A nanobody against an archaeal RelE/ParE family toxin

The starting design was a 126-residue nanobody that lay across strands and helices of an archaeal RelE/ParE family toxin, part of a type II toxin-antitoxin system. All structures and effects on binding described here were computed, and are best read as plausible predictions rather than measurements.

Target sequence: MRYKVFLDRKALKNLEDIESDISDSIMNRIIKLKDGFLPDLDIKKLKGYSNHYRLRIGKYRVLFQLQKDHVIIIYAILPRKKAYK

Starting nanobody: QVQLVESGGGLVQPGGSLRLSCAASGFIFPNYAMNWVRQPPGKGLEWVSGISGSGRFTTYADSVEGRFTIIRDNDKKMVYLQMTSLKTEDTAVYYCAKDSGYFSFGGYLSGDFDSEGQGTQVTVSS

Backbone model:
Amino acid sequence: MRYKVFLDRKALKNLEDIESDISDSIMNRIIKLKDGFLPDLDIKKLKGYSNHYRLRIGKYRVLFQLQKDHVIIIYAILPRKKAYK
Amino acid sequence: QVQLVESGGGLVQPGGSLRLSCAASGFIFPNYAMNWVRQPPGKGLEWVSGISGSGRFTTYADSVEGRFTIIRDNDKKMVYLQMTSLKTEDTAVYYCAKDSGYFSFGGYLSGDFDSEGQGTQVTVSS
């Protein structure tokens, strides 16, 4: 199953502000979302939201919404302390 | 006010190379991701590649990964698509597109592109 994966403008800015080695690692894990919710991806559904999830990568959380027609919108890439505001 | 002008297309044989150019004006160029999209004969638009505003992050459709390279020059307000190992299925009109709020890893959302130029024709034929 293939997903269309997008970063919104805020998430892209989050990624731009992260140190290059870490942001490259995050990019490599985000690309795998195209193949779905694979077992090696640390994904959890967020409480209080119908279609919101987080992907854990080290101290960072990639927050995304699963929309219809296999679309993933990443709306934040933040350290754990900031990820759930 | 936003203007995107594509150039560099042409007729090439399979296995050949081309470099497409896109000259941009009318917006703060480094603030926006840029994309290449293409329209094969008789088909809808197909997303090809994207590049972040800084140029640090590039993404490619699976069909072109390893063969195409997207490049930007923020000082000259230019986006390029270096195409190599061209195949007949790469035949299309190629358009440069400013992001409409999203950076793509594969595909586009309906209404993703809020402007495009006249395009540049790439024809790959033996």
């Amino acid at each position: 199953m293939r997903y269309k994966v997008f970063l919104d403008r805020k998430a892209l800015k989050n990624l731009e502000d992260i140190e290059s080695d870490i942001s490259d690692s995050i990019m490599n894990r985000i690309i795998k979302l195209k193949d779905g919710f694979l077992p090696d991806l640390d994904i959890k559904k967020l409480k209080g939201y119908s279609n919101h999830y987080r992907l854990r990568i080290g101290k960072y959380r990639v927050l995304f919404q699963l929309q219809k027609d296999h679309v993933i919108i990443i709306y934040a890439i933040l350290p754990r302390k900031k990820a759930y505001k | 006010q936003v203007q995107l002008v594509e150039s560099g297309g042409g007729l090439v044989q399979p296995g050949g190379s081309l470099r497409l150019s896109c000259a941009a004006s009318g917006f703060i160029f480094p603030n926006y991701a840029m994309n290449w999209v293409r329209q094969p004969p008789g088909k809808g638009l197909e997303w090809v590649s994207g590049i972040s505003g800084s140029g640090r992050f590039t993404t490619y459709a699976d069909s072109v990964e390893g063969r195409f390279t997207i490049i930007r020059d923020n000082d000259k307000k230019m986006v390029y698509l270096q195409m190599t190992s061209l195949k007949t299925e790469d035949t299309a009109v190629y358009y440069c597109a400013k992001d409409s709020g999203y950076f793509s890893f594969g595909g586009y959302l309906s209404g993703d592109f809020d402007s495009e130029g006249q395009g540049t024709q790439v024809t790959v034929s033996s």

With residues numbered sequentially along each chain, binder G101, F103 and F105 formed backbone hydrogen bonds with target R9, L7 and V5, respectively. The F105 ring reached a hydrophobic patch of target V5, L7, M27, I30 and I31, while binder Y102, S104 and L109 gathered around target F6. Along the helices, binder S52 and S54 hydrogen-bonded to target E16, with R56 and F57 of the same binder loop alongside. Salt bridges joined binder D99 to target R9, and binder D62 to target R2 and K34.

When F103->Y was introduced, the prediction was a large impairment of binding. The tyrosine kept the backbone bond to target L7 and the contact with L12, while contacts shifted around the binder's S52 loop and D62 lost target K34. A hydroxyl may have been costly in these nonpolar surroundings, although the contacts did not explain so large a loss.

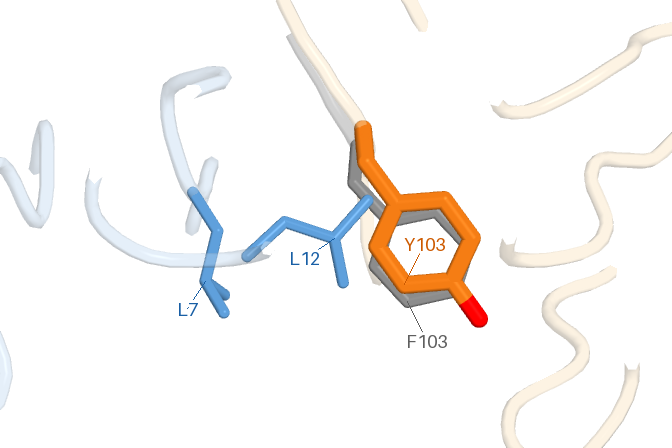
F103->Y beside target L7 and L12, with the old side chain gray, the new one orange and target residues blue. Throughout, dashed lines are the polar contacts of just the one model drawn; the text follows the consensus of the predictions, so the two can differ.

The design with T58->V and D112->W was predicted to be about indistinguishable from the running best, still the starting nanobody. Valine, like threonine, only grazed target M27. Tryptophan made fuller contact with target F6 than aspartate had, but the pair brought no net benefit and was not kept.

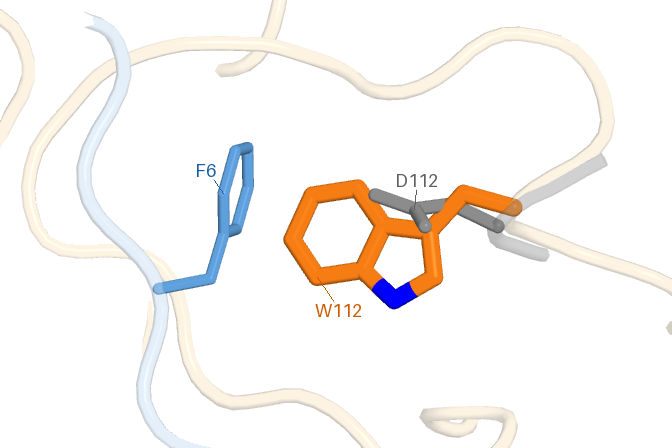
D112->W with target F6.

After F103->H and F105->L, the binder showed a large loss in predicted affinity. Both positions kept their backbone pairing, and histidine lay against target L7 and L12. Leucine lacked the old contact with target I31 and the bond to K34. Placing a polar ring among leucines may have hurt, but the two effects were not separated.

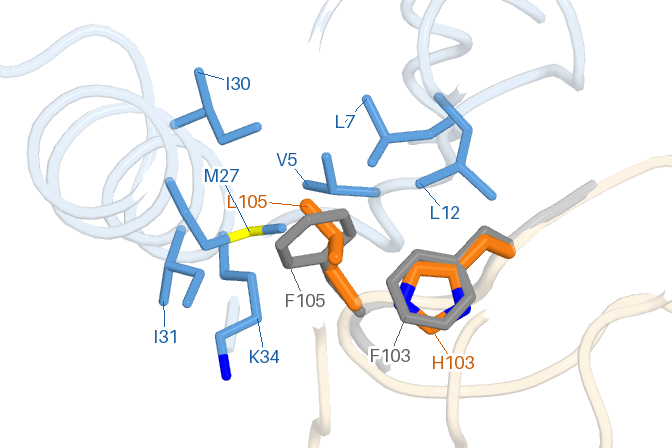
F103->H and F105->L among target V5, L7, L12, M27, I30, I31 and K34.

G101->W amounted to a large loss for modelled binding. The backbone bond to target R9 survived, but that arginine lost both its contact with binder Y32 and its salt bridge with D99. The rigid indole presumably disturbed the arrangement holding it.

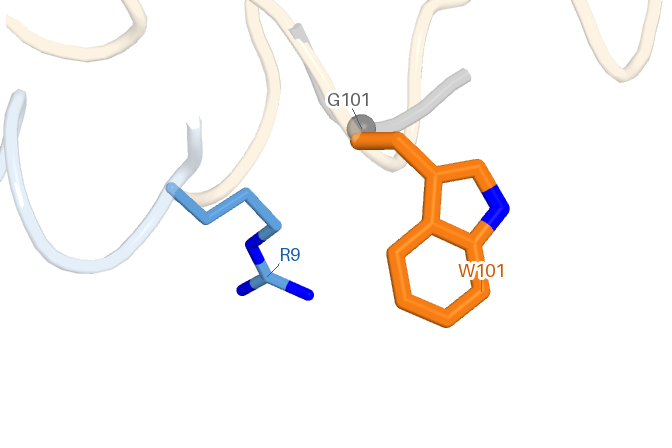
G101->W with target R9.

Following G53->R, the complex showed impaired binding in the prediction. Arginine formed a salt bridge with target E16, which glycine had scarcely reached, but binder S52 and S54 lost their hydrogen bonds to the same glutamate. The new charge pair seemed a poor exchange for well-placed hydroxyls.

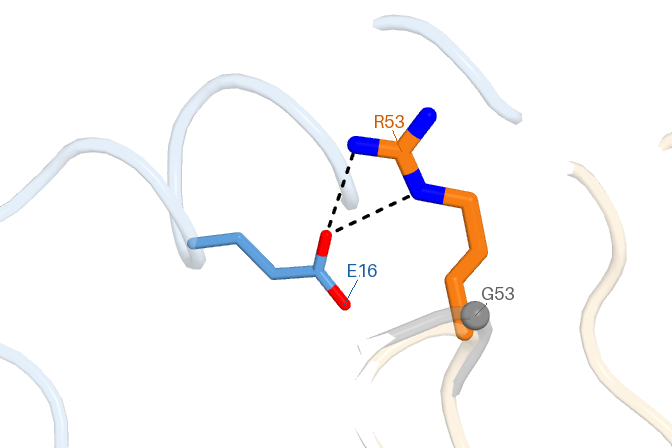
G53->R with target E16.

With R56->N and F57->P, the computed verdict was severe impairment. The shorter asparagine gave up arginine's hydrogen bonds to target S23 and the backbone of E16 and I18. Proline kept target L15 and M27 and added L12, but no longer covered E16 and S23. Both substitutions shortened the loop's reach, and either could have been responsible.

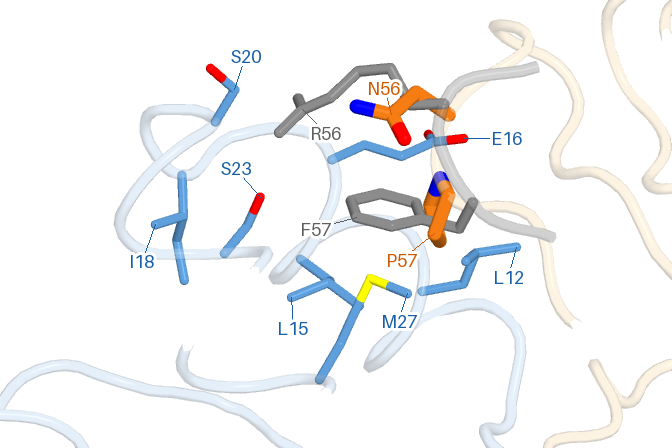
R56->N and F57->P near target L12, L15, E16, I18, S20, S23 and M27.

The design with F105->L and Y108->D was predicted to bind more tightly and became the running best. Leucine held the backbone bonds to target V5 and K34 and stayed against V5, M27 and I30, giving up L7 and I31. Binder F103 now met target L7, while Y32 left target R9. D108 gained a backbone hydrogen bond to target K4, which tyrosine had only brushed, and its negative charge may have suited that lysine. Neither substitution could be credited alone, but the tolerance of leucine here cast suspicion on histidine in the earlier pair.

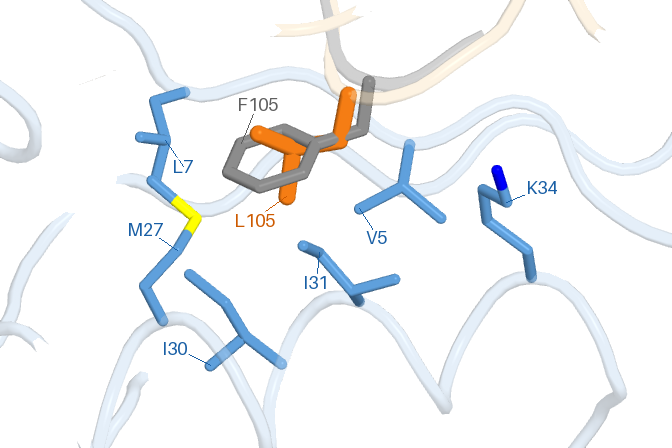
F105->L among target V5, L7, M27, I30, I31 and K34.

After R replaced the glycine in G101->R, the binder showed a gain in predicted affinity, and the substitution was carried forward. Arginine merely skimmed target L7, D8 and R9, and glycine's backbone bond to R9 disappeared, as did the salt bridge from binder D62 to target K34. However, binder S100 gained a backbone bond to target R9, and G53 one to target E16. The benefit probably came from a resettling of the loops, which a flexible side chain may have allowed where tryptophan had not.

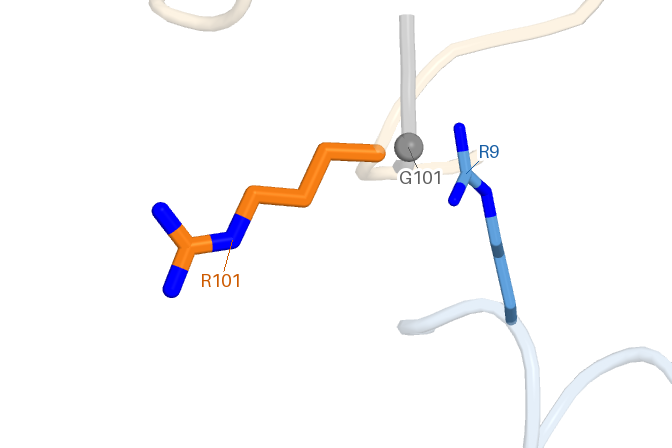
G101->R with target R9.

F57->P with D99->P was a heavy loss for modelled binding. Where phenylalanine had covered target L15, E16, S23 and M27, proline hardly reached L15, and neighbouring binder R56 lost its bond to the E16 backbone. P99 abolished the salt bridge with target R9. Two separate parts of the interface were thus stripped at once.

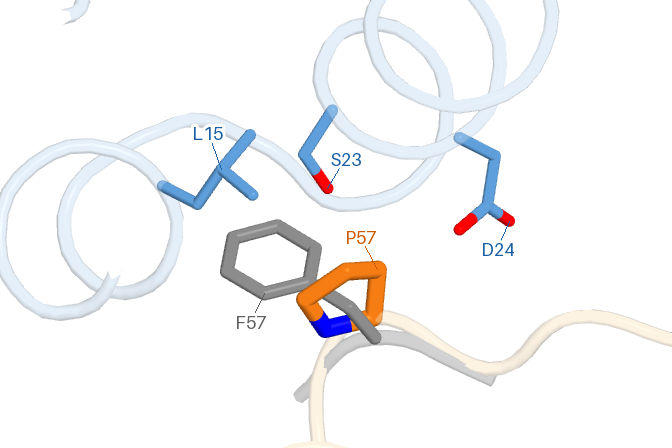
F57->P near target L15, S23 and D24, with the old binder laid onto the new pose.

Following S104->G, the complex showed much weaker predicted binding. Serine had rested against target F6, whereas glycine made only glancing contact with V5 and F6. Binder F103 also lost its side-chain contact with target L7, though D108 settled against target K4. Glycine may have loosened the segment that paired with the target strand.

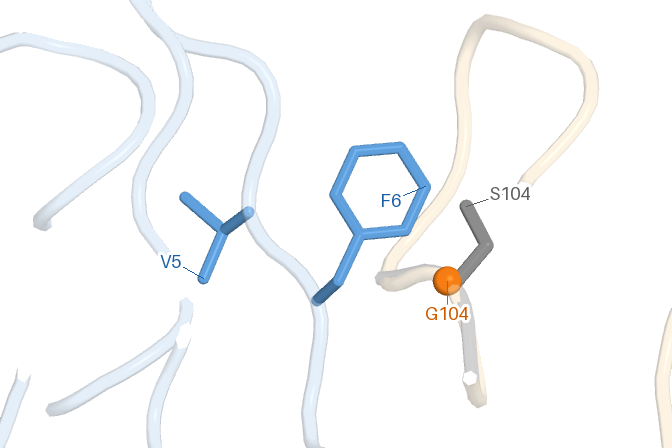
S104->G with target V5 and F6.

When D112->N and D114->T were introduced, the prediction was improvement, and this design became the running best. Position 112 had no persistent target contact before or after, and threonine gave up a salt bridge that D114 had been making with target R9. Binder D108 recovered its backbone bond to target K4. Removing two negative charges may have helped the loop indirectly, but the contacts offered no clear explanation.

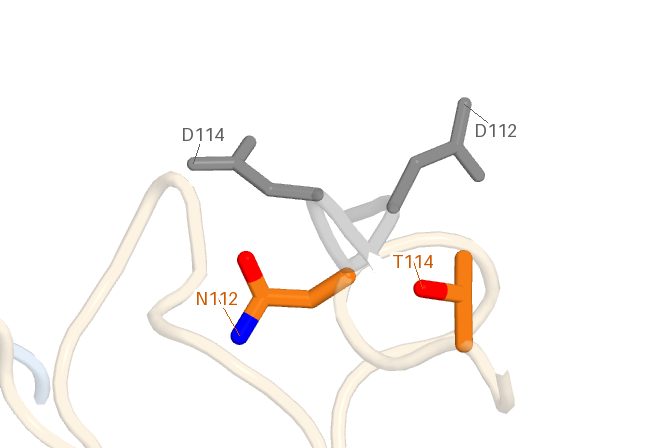
D112->N and D114->T, with the old binder laid onto the new pose and no target residue near enough to draw.

The design with F103->R and L105->Y was predicted to be far looser than the running best. The old residues had paired with the target strand and covered its V5, L7, L12, M27 and I30. The new complex could not be placed reliably, so its contacts were unknown. A charge and a larger, more polar ring plausibly fitted this hydrophobic surface poorly.

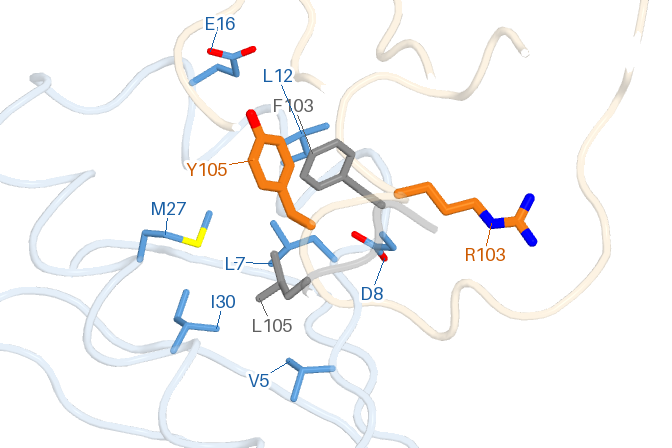
F103->R and L105->Y laid onto the earlier design's pose, near target V5, L7, D8, L12, E16, M27 and I30.

After S52->Y, the binder showed a steep fall in computed affinity. Tyrosine spread over target L12, L15 and E16 and bonded to the backbone of the latter two. Yet serine's bond to E16 was gone, binder S54 lost its bonds there too, and F57 left target L15. The ring apparently won its contacts at its neighbours' expense.

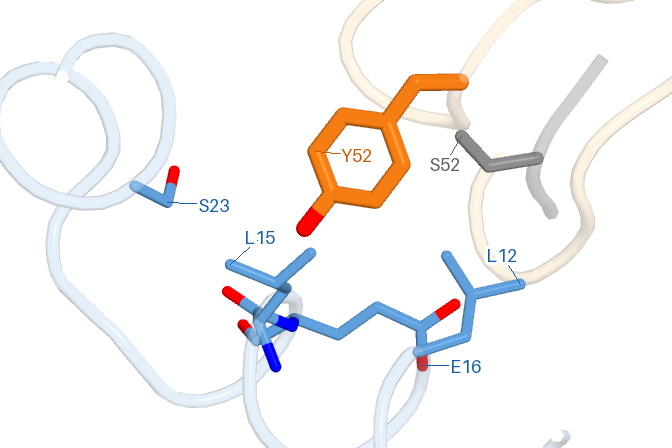
S52->Y near target L12, L15, E16 and S23.

D99->Y with S100->R counted as a loss for predicted binding. R100 preserved serine's backbone bond to target R9. Tyrosine lay against R9 and bonded to its backbone, but could not replace the salt bridge. The missing charge pair was a likely cause, although it was not tested alone.

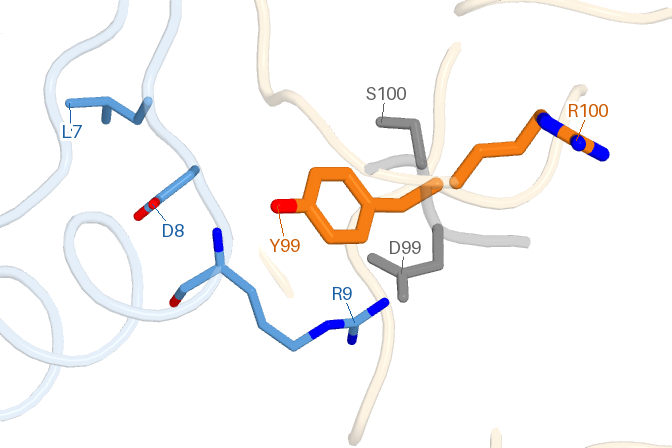
D99->Y and S100->R near target L7, D8 and R9.

Following S52->T and R101->G, the modelled complex showed impaired binding. Threonine leaned on target L12 instead of bonding to E16. Glycine restored its own backbone bond to target R9 while binder S100 lost its bond there, and binder F57 and F103 lost side-chain contact with target E16 and L7, respectively. Undoing an earlier gain could have accounted for the result, leaving threonine's share uncertain.

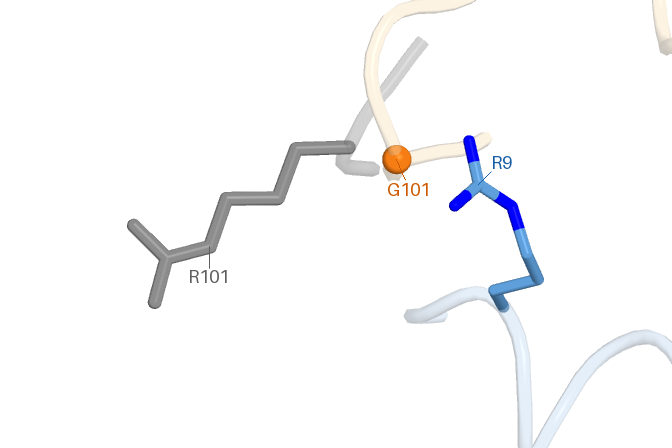
R101->G with target R9.

With S52->I and G106->P, the computed verdict was a large impairment. Isoleucine touched target L12 and E16 but had no hydroxyl to offer the glutamate. Position 106, previously only near target V5 and K34, gained a backbone bond to K34, while binder D108 lost its bond to target K4, and F57 and F103 again lost contacts. Either the missing hydroxyl or the stiffened loop might have been to blame.

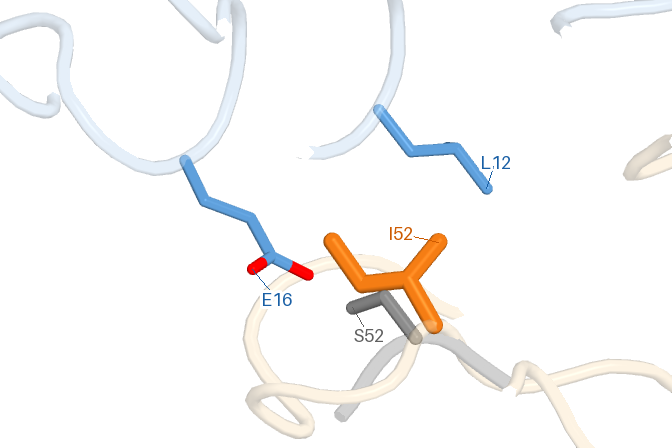
S52->I with target L12 and E16.

The best design overall carried G101->R, F105->L, Y108->D, D112->N and D114->T. It was predicted to bind far better than the start, and its interface was modelled with confidence.

Final nanobody: QVQLVESGGGLVQPGGSLRLSCAASGFIFPNYAMNWVRQPPGKGLEWVSGISGSGRFTTYADSVEGRFTIIRDNDKKMVYLQMTSLKTEDTAVYYCAKDSRYFSLGGDLSGNFTSEGQGTQVTVSS

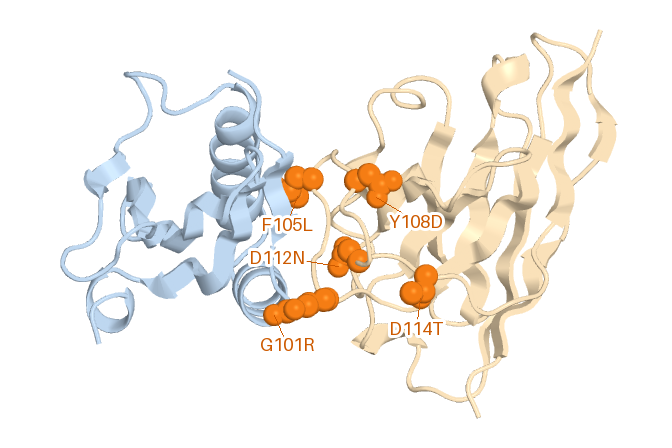
The whole final complex, with the target pale blue, the binder pale orange and side chains that differ from the start as orange spheres.

Against this target, the predictions favored backbone pairing with its V5 and L7, supported by nonpolar side chains: phenylalanine at binder position 103 and leucine or the original phenylalanine at 105. Between them, serine was preferred to glycine, joining binder Y102 and L109 around target F6. Target E16 was best served by the small binder residues S52, G53 and S54, with long, polar R56 and aromatic F57 covering the adjacent helical surface. Target R9 was best paired with an acid at binder 99, since every design that lost this salt bridge fared worse. At the margins, the predictions favored arginine at binder 101, aspartate at 108 together with L105, and neutral residues at 112 and 114 as a pair.

They disfavored polar side chains at 103, tryptophan at 101, bulk at 52 or 53, and every combination tried that introduced a proline. New contacts were generally not expected to pay when they displaced the existing bonds to target E16 or the D99 salt bridge to target R9.